The target is a transcriptional repressor from Sphingobacterium, or possibly one domain of it.

Target sequence: MYERIISAMQEKGIIISQKRIWIVEAICRAGNVCDVEEFWLSLRKRHPISWATTYNTLRVLHDYGILEKEVSGSKSIAYYVNDEAKD

The binder is a nanobody, starting from this sequence: EVQLVESGGGLVQPGGSLRLSCVGSGRTINRRVMGWYRQAPGQEPEFLARIYISGDANYADSVKGRFTISRDLAKSTVYLQMDYLKPEDTAVYYCNAEGVLSGRTAWGQGTQVTVSS

Predicted starting complex, target first:
Amino acid sequence: MYERIISAMQEKGIIISQKRIWIVEAICRAGNVCDVEEFWLSLRKRHPISWATTYNTLRVLHDYGILEKEVSGSKSIAYYVNDEAKD
Amino acid sequence: EVQLVESGGGLVQPGGSLRLSCVGSGRTINRRVMGWYRQAPGQEPEFLARIYISGDANYADSVKGRFTISRDLAKSTVYLQMDYLKPEDTAVYYCNAEGVLSGRTAWGQGTQVTVSS
């Protein structure tokens, strides 16, 4: 999963920084991002990553089709790796 | 299975307009970056326009200001509005749905646009 996401980012010309590598690794460990703030709070325990960098990285990965976004009835936003098999 | 069907092509005079449609199966246009390309005989496919999941658009310089990409999520349709058409715009026009993680980009069968007096 990690290698596929990194390869997709390279192919699309998405800038790959160390901070974005840490975010992608964390996505792969968690399997999904059920709550963006909770994900960021967990991530910052290991790495010096701002909220803005985390939020913008998730948004860019979604905009390019790497992540899919789901909004629950409580207006919570979750991100999942795009499972193109469900298309 | 991803299926894309283009329509709206035809014969038009120079200076005319056409709107192409691309109907996508299921939730394809909701979940994928969509694009328009064209190919004239004996040439490589040319990128024209792309619409990201946010709805933001990107255009090739050759068509900027004349072509507009848009979508209607409720109708599962992506559009290409083409204005001020020139004979050089004559080609088969294709829509695609990018297969970012799979590498399997889906393509429609294309629609012919002919610009001639």

The site on the target spans two helical stretches, Arg4 to Lys12 and Arg59 to Tyr64, the nearby Gly65, Ile66 and Glu68, and an acidic tail from Val81 to Asp87. Numbering runs sequentially along each chain rather than by an antibody scheme, and substitutions always belong to the binder. Nothing here is measured: all structures and effects on binding are computed.

## Design 1

What does p.Ser102Arg in CDR3 do to affinity for the target?

Prediction: It raises it. Serine hydrogen-bonds to target Glu84, whereas arginine forms a salt bridge with target Asp83. A positive charge plausibly suits the acidic tail, despite target Arg4 nearby. This becomes the working design.

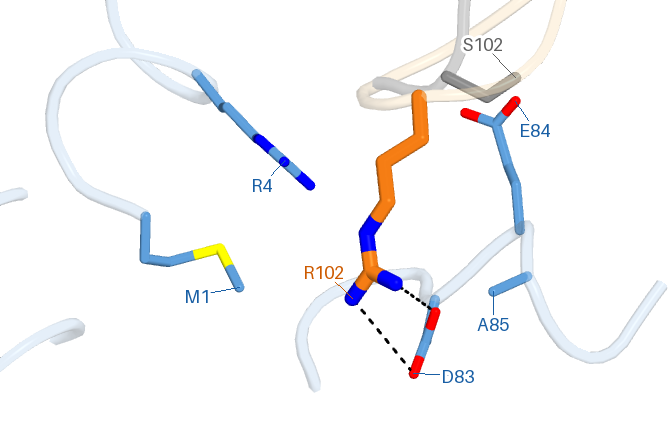
Close-up of p.Ser102Arg, with the old side chain gray, the new one orange, and target residues including Arg4, Asp83 and Glu84 blue. Only one of the repeated predictions is pictured each time, with dashes for its possible hydrogen bonds; the discussion ignores those that don't recur across predictions.

## Design 2

If I add p.Arg31Lys and p.Val33Leu in CDR1 and p.Ser54Leu in CDR2, does binding go down?

Prediction: No, it goes up. Lys31 keeps the salt bridges to target Glu68 and Asp87, and Leu33 still rests against target Tyr64. Leu54 trades a side-chain hydrogen bond for packing against target Arg59 and Asp63. That packing may help, though no substitution is isolated. All three enter the working design.

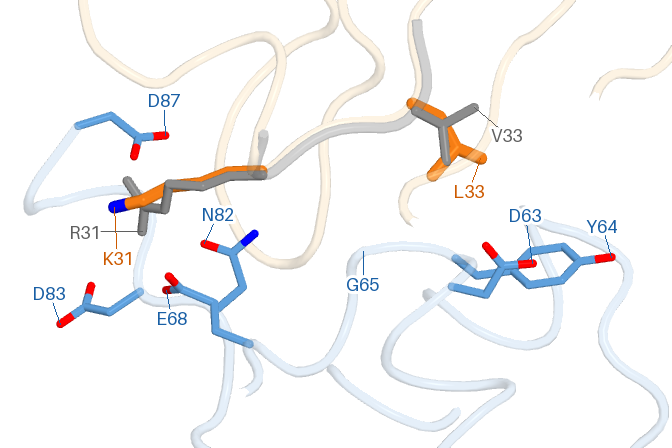
Substitutions p.Arg31Lys and p.Val33Leu with target Tyr64, Glu68 and Asp87.

## Design 3

Is the CDR2 variant p.Tyr52Leu worse at binding than the working design?

Prediction: No, it is about equivalent. Leucine covers target Asp63 and Tyr64 as tyrosine does, so the ring seems dispensable. Binder Asp56 gains a salt bridge to target Arg59 while binder Lys31 loses its bridge to target Glu68, perhaps an even trade. The working design stays the same.

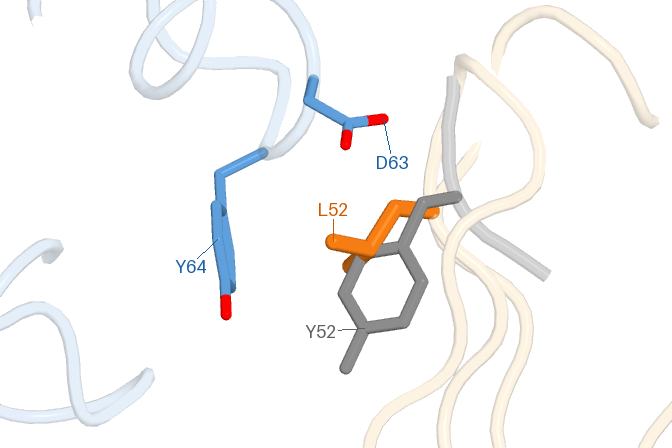
Substitution p.Tyr52Leu beside target Asp63 and Tyr64.

## Design 4

What do p.Leu33Tyr, p.Leu54Arg, p.Leu101Met and p.Arg102Asp do to binding?

Prediction: They impair it severely. No reliable complex emerges, so the new contacts are unknown. Charge repulsion is one possibility: Arg54 replaces a leucine lying against target Arg59, and Asp102 brings an acid toward the acidic tail.

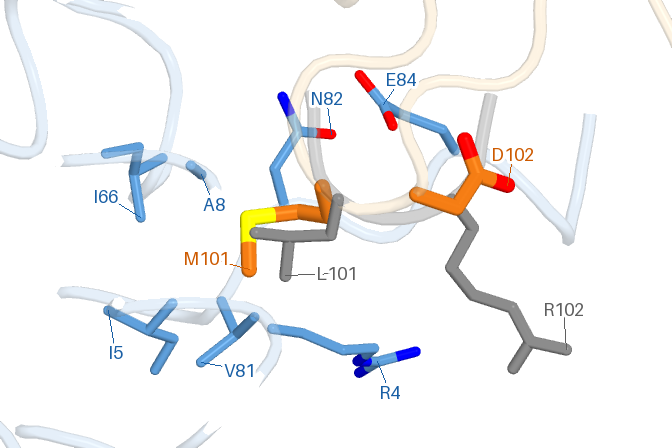
Substitutions p.Leu101Met and p.Arg102Asp with target Arg4, Ile5 and Glu84.

## Design 5

What does p.Val100Leu in CDR3 do to affinity?

Prediction: It lowers it sharply. Valine sits against target Asn82 and Glu84, with its backbone hydrogen-bonded to the latter. The leucine variant cannot be placed with confidence. Both residues are hydrophobic, which suggests that shape matters here.

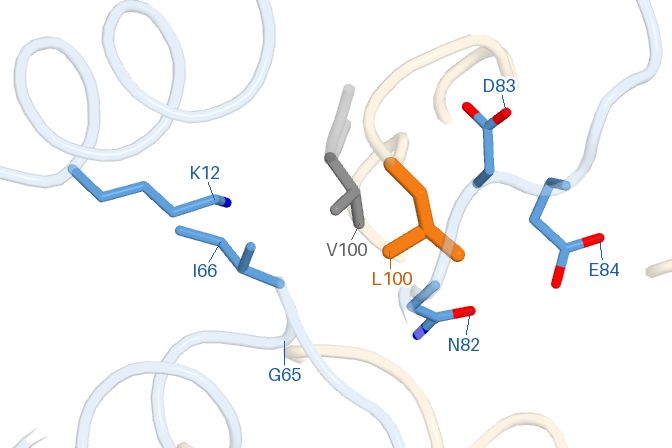
Substitution p.Val100Leu with target Ile66, Asn82 and Glu84.

## Design 6

If I introduce p.Leu33Ile, p.Leu54Pro, p.Gly55Ser and p.Asp56Ala, does binding go down?

Prediction: Yes, it drops steeply. Ile33 still meets target Tyr64, but Pro54 only grazes target Asp63, and Ser55 and Ala56 make no lasting contact. Binder positions 53 and 54 both lose backbone hydrogen bonding to that aspartate. Proline lacks an amide hydrogen and restricts the backbone, making it a plausible but unproven cause.

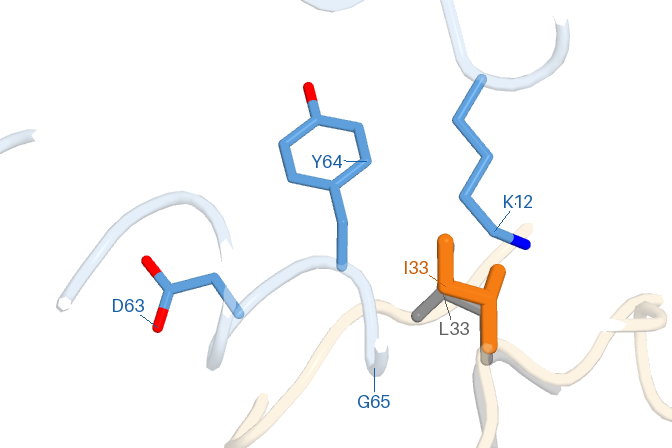
Substitution p.Leu33Ile with target Asp63, Tyr64 and Gly65.

## Design 7

Does a variant with p.Lys31Asp, p.Leu33Glu, p.Leu54Phe and p.Gly103Asn bind worse than the working design?

Prediction: Yes, far worse, and its placement is uncertain. Asp31 puts a negative charge where lysine pairs with target Glu68 and Asp87, and Glu33 puts another where leucine meets target Tyr64. Either could be costly, but the four effects cannot be separated.

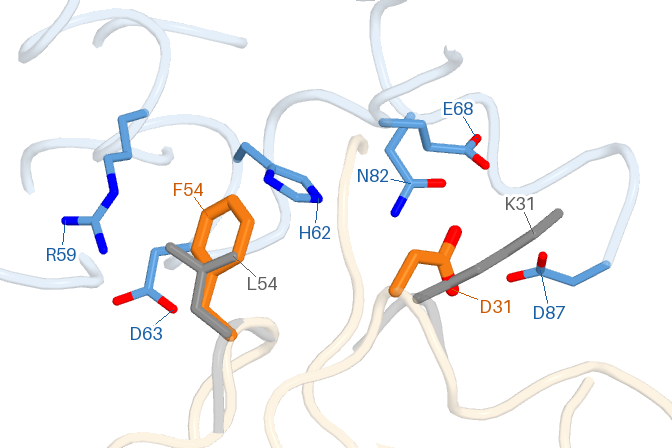
Substitutions p.Leu54Phe and p.Lys31Asp, laid onto the earlier design's pose, with target Arg59, Asp63, Glu68 and Asp87.

## Design 8

How does p.Val100Ile affect binding?

Prediction: It impairs it. Isoleucine keeps the backbone hydrogen bond to target Glu84, but its side chain lies against target Gly65 and Ile66 instead of Asn82 and Glu84. It costs less than leucine, perhaps because it shares valine's branching next to the backbone.

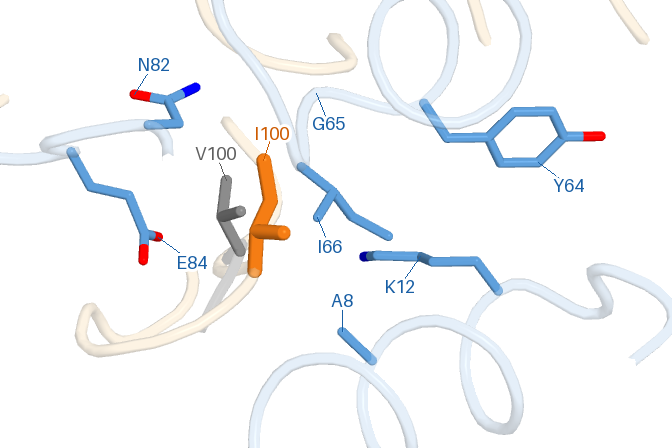
Substitution p.Val100Ile among target Gly65, Ile66, Asn82 and Glu84.

## Design 9

What does p.Leu101Met in CDR3 do to affinity?

Prediction: It lowers it. Methionine retains contact with target Arg4 and Ile5 and reaches Ala8 on the same helix, but the backbone hydrogen bond to target Glu84 disappears. In this loop, the extra reach apparently fails to repay that loss.

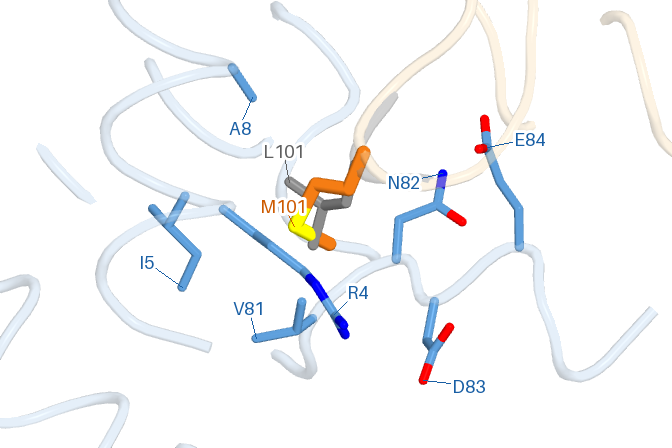
Substitution p.Leu101Met with target Arg4, Ile5, Ala8 and Glu84.

## Design 10

If I introduce p.Lys31Arg, p.Tyr52Phe, p.Ile53Gly and p.Leu54Val, does binding go down?

Prediction: Yes, it drops. Arg31 bridges to target Glu68 but not Asp87, and Phe52 shifts from target Asp63 and Tyr64 to His62, Gly65 and Glu68. The smaller Gly53 and Val54 hardly reach the target and lose their backbone bonds to its Asp63, suggesting that CDR2 is less well seated.

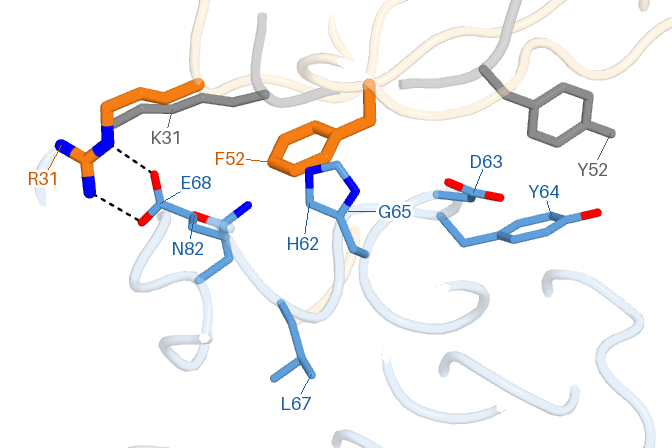
Substitutions p.Lys31Arg and p.Tyr52Phe with target His62, Tyr64 and Glu68.

## Design 11

Is binding worse with p.Leu33Phe, p.Ile53Val, p.Leu54Phe and p.Glu98Arg than in the working design?

Prediction: Yes, much worse, with no dependable bound structure. Arg98 reverses a charge that pairs with target Lys12, while the other substitutions reshape the packing around target His62 to Tyr64. Repulsion and poor fit are both possible.

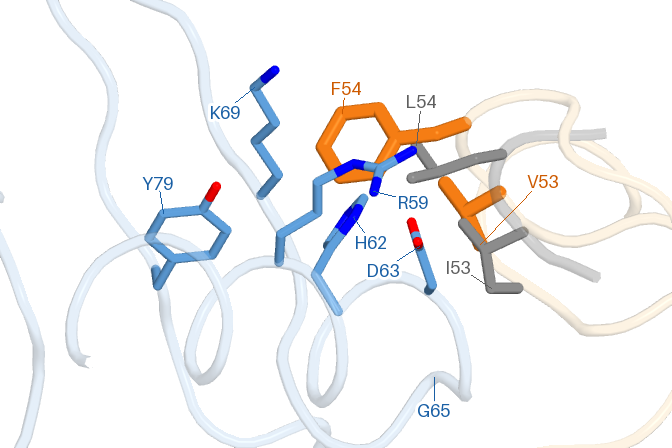
Substitutions p.Leu54Phe and p.Ile53Val with target Arg59, His62 and Asp63.

## Design 12

What do p.Leu33Trp, p.Gly99Glu, p.Val100Tyr and p.Arg102Gln do to binding?

Prediction: They greatly impair it, and the new contacts cannot be assigned. Large rings replace the smaller side chains that meet target Tyr64, Asn82 and Glu84, which may crowd the interface. CDR3 also becomes more negative beside the acidic tail.

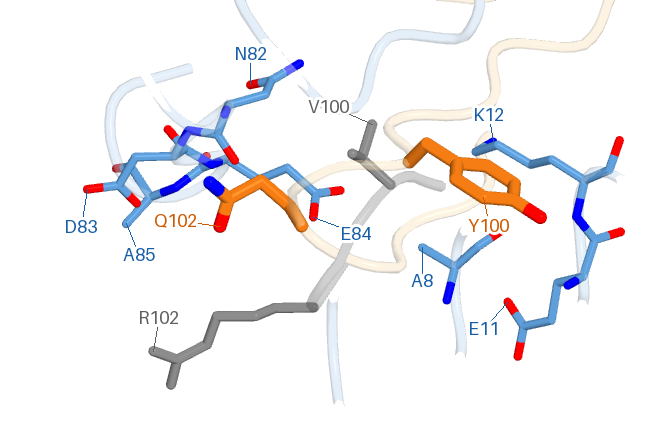
Substitutions p.Val100Tyr and p.Arg102Gln, laid onto the earlier design's pose, with target Lys12, Asn82 and Glu84.

## Design 13

What happens to affinity with p.Lys31Ser, p.Arg32Tyr, p.Leu33Val and p.Leu54Asn?

Prediction: It falls a long way, and no trustworthy arrangement is found. CDR1 gives up the positive charges that pair with target Glu68, Glu84 and Asp87, and polar Asn54 replaces the leucine against target Arg59. Losing the salt bridges probably contributes.

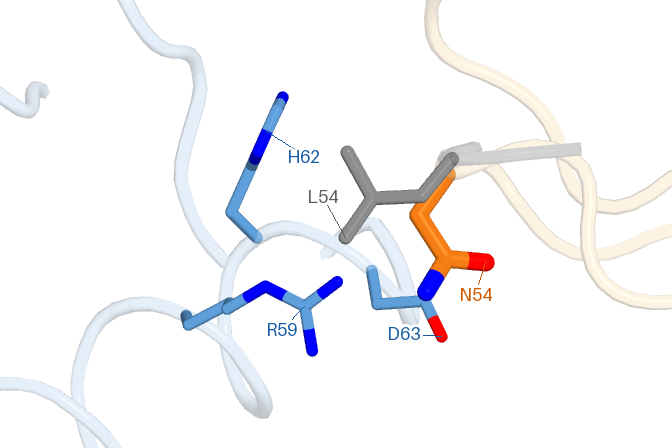
Substitution p.Leu54Asn, laid onto the earlier design's pose, with target Arg59, His62 and Asp63.

## Design 14

If I introduce p.Gly99Arg in CDR3, does binding go down?

Prediction: Yes, it drops heavily. Glycine's backbone bond to target Lys12 gives way to arginine salt bridges with target Glu68 and Asp87 and hydrogen bonds along the tail. However, binder Lys31 and Val100 lose their backbone bonds to target Asn82 and Glu84, respectively. In this setting, attractive new contacts may displace more useful ones.

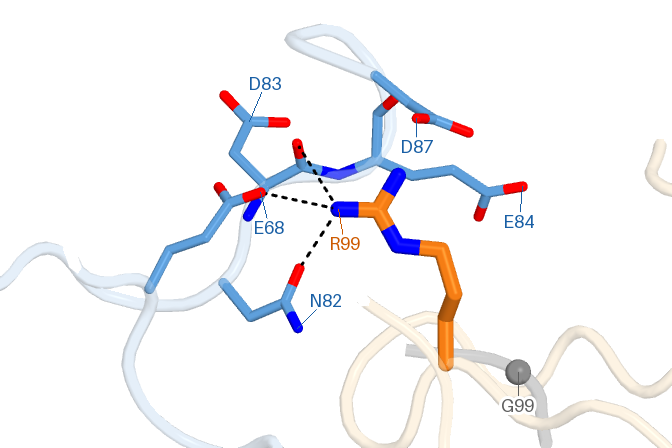
Substitution p.Gly99Arg, with the old binder laid onto the new pose, near target Glu68, Glu84 and Asp87.

## Design 15

Does a variant with p.Arg32Tyr, p.Gly55Asn, p.Val100His and p.Arg102Asn bind worse than the working design?

Prediction: Yes, far worse, and its bound position is unresolved. It removes binder Arg32, which pairs with target Glu84 and Asp87, along with binder Val100 and Arg102, which also meet Glu84. A poorer match to the tail is a reasonable guess.

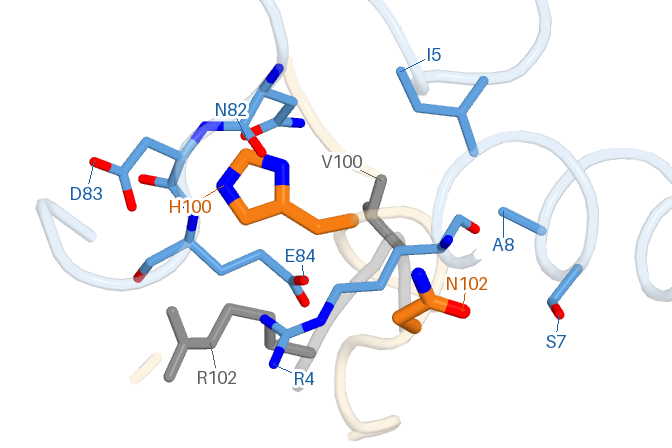
Substitutions p.Val100His and p.Arg102Asn, laid onto the earlier design's pose, with target Arg4, Asn82 and Glu84.

## Design 16

How do p.Tyr52Leu, p.Gly99Arg and p.Val100Ile together affect binding?

Prediction: They leave it about unchanged. Leu52 keeps the packing on target Asp63 and Tyr64, Arg99 only brushes target Glu68 and Asn82, and Ile100 moves to target Ala8, Lys12 and Ile66. Two substitutions that hurt separately are tolerated in this combination, so their effects do not simply add. Design 2 remains the working design.

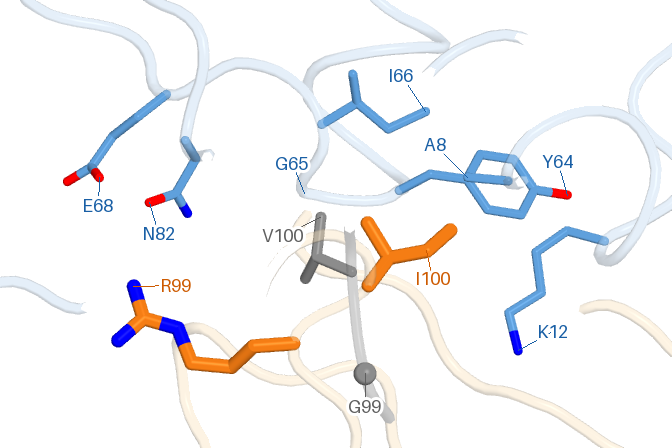
Substitutions p.Val100Ile and p.Gly99Arg with target Ala8, Lys12, Ile66 and Glu68.

## Design 17

What do p.Tyr52Leu, p.Gly99Arg, p.Leu101Met and p.Arg102Lys do to affinity?

Prediction: They raise it. Arg99 bridges to target Glu68 and Asp87. Met101 extends its packing beyond target Arg4 and Ile5 to Ile66 and Val81. Lys102 avoids the like charge of target Arg4, lies against target Asn82 and bonds to the backbone of target Lys86. With Leu52, binder Asp56 again pairs with target Arg59. The gain belongs to the combination, and all four enter the working design.

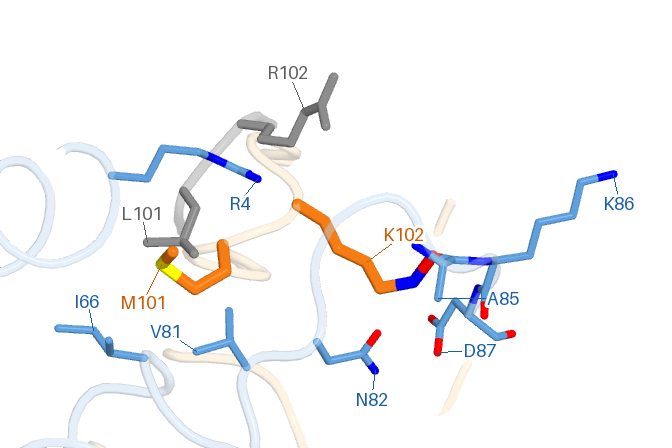
Substitutions p.Leu101Met and p.Arg102Lys with target Arg4, Ile66, Val81, Asn82 and Lys86.

## Design 18

If I introduce p.Lys31Leu, p.Arg32Phe, p.Gly55Asn and p.Asn58Ser, does binding go down?

Prediction: Yes, it drops. Hydrophobic Leu31 and Phe32 lose the salt bridges to target Glu68 and Asp87 and find no stable replacement. Ser58 loses the hydrogen bond to target Tyr64, while Asn55 stays peripheral. The missing polar contacts probably explain the decline.

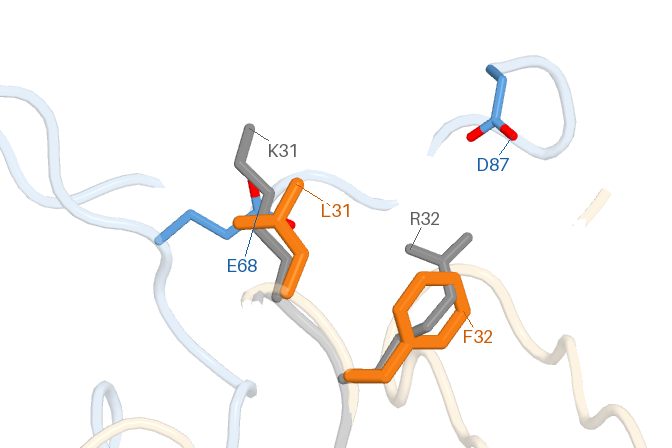
Substitutions p.Lys31Leu and p.Arg32Phe with target Glu68 and Asp87.

## Design 19

Is the p.Leu52Tyr variant worse at binding than the working design?

Prediction: Yes, far worse. Tyrosine still covers target Asp63 and Tyr64, but binder Asp56 loses its bridge to target Arg59, and binder Asn58 its bond to target Tyr64. The larger ring may disturb these neighbours. Since the two residues perform alike in design 3, the preference for leucine appears to depend on the remodelled CDR3.

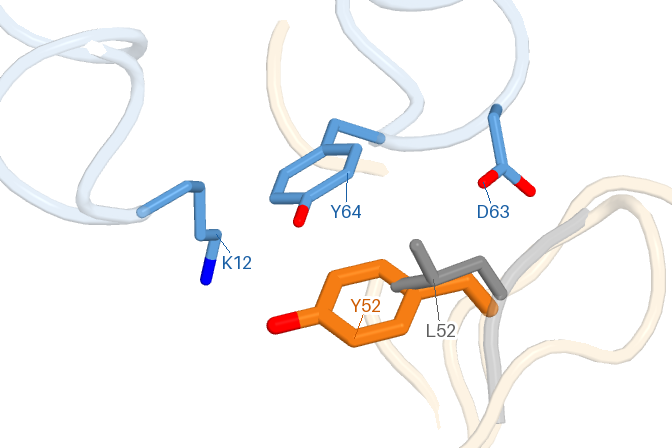
Substitution p.Leu52Tyr with target Lys12, Asp63 and Tyr64.

## The overall result

The best is design 17, predicted to bind far better than the start, with a confidently modelled interface. It carries p.Arg31Lys, p.Val33Leu, p.Tyr52Leu, p.Ser54Leu, p.Gly99Arg, p.Leu101Met and p.Ser102Lys.

Final sequence: EVQLVESGGGLVQPGGSLRLSCVGSGRTINKRLMGWYRQAPGQEPEFLARILILGDANYADSVKGRFTISRDLAKSTVYLQMDYLKPEDTAVYYCNAERVMKGRTAWGQGTQVTVSS

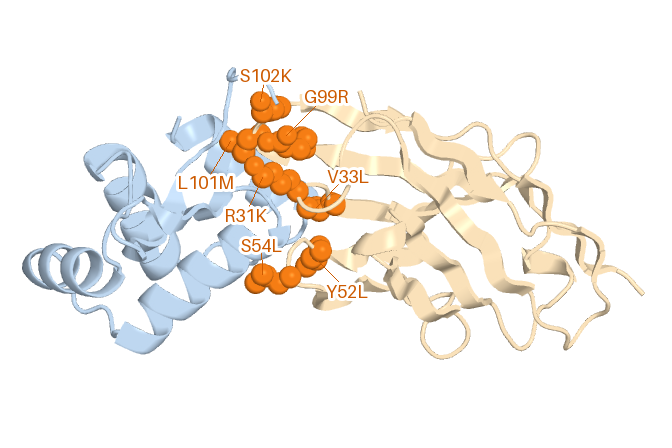
The whole final complex, with the target pale blue, the binder pale orange and side chains that differ from the start as orange spheres.

## What does this target want from a binder?

The predictions favor positive side chains at binder positions 31, 32 and 102, facing target Glu68 and the acidic tail. Against the target helix ending at Tyr64, they favor aliphatic residues at binder positions 33, 52, 53 and 54, with the CDR2 backbone free to bond to target Asp63. Binder Asp56 and Glu98 supply acids for target Arg59 and Lys12.

In CDR3, compact valine is preferred at position 100. Binder Arg99 and Met101 each hurt alone and are favored only in combination with Leu52 and Lys102.

The predictions argue against enlarging position 100 or restoring Tyr52 alongside the final CDR3. Less certainly, since these changes come in groups, they also discourage stripping CDR1 of positive charge, adding acids near the target's tail, and placing glycine at binder position 53 or proline at 54.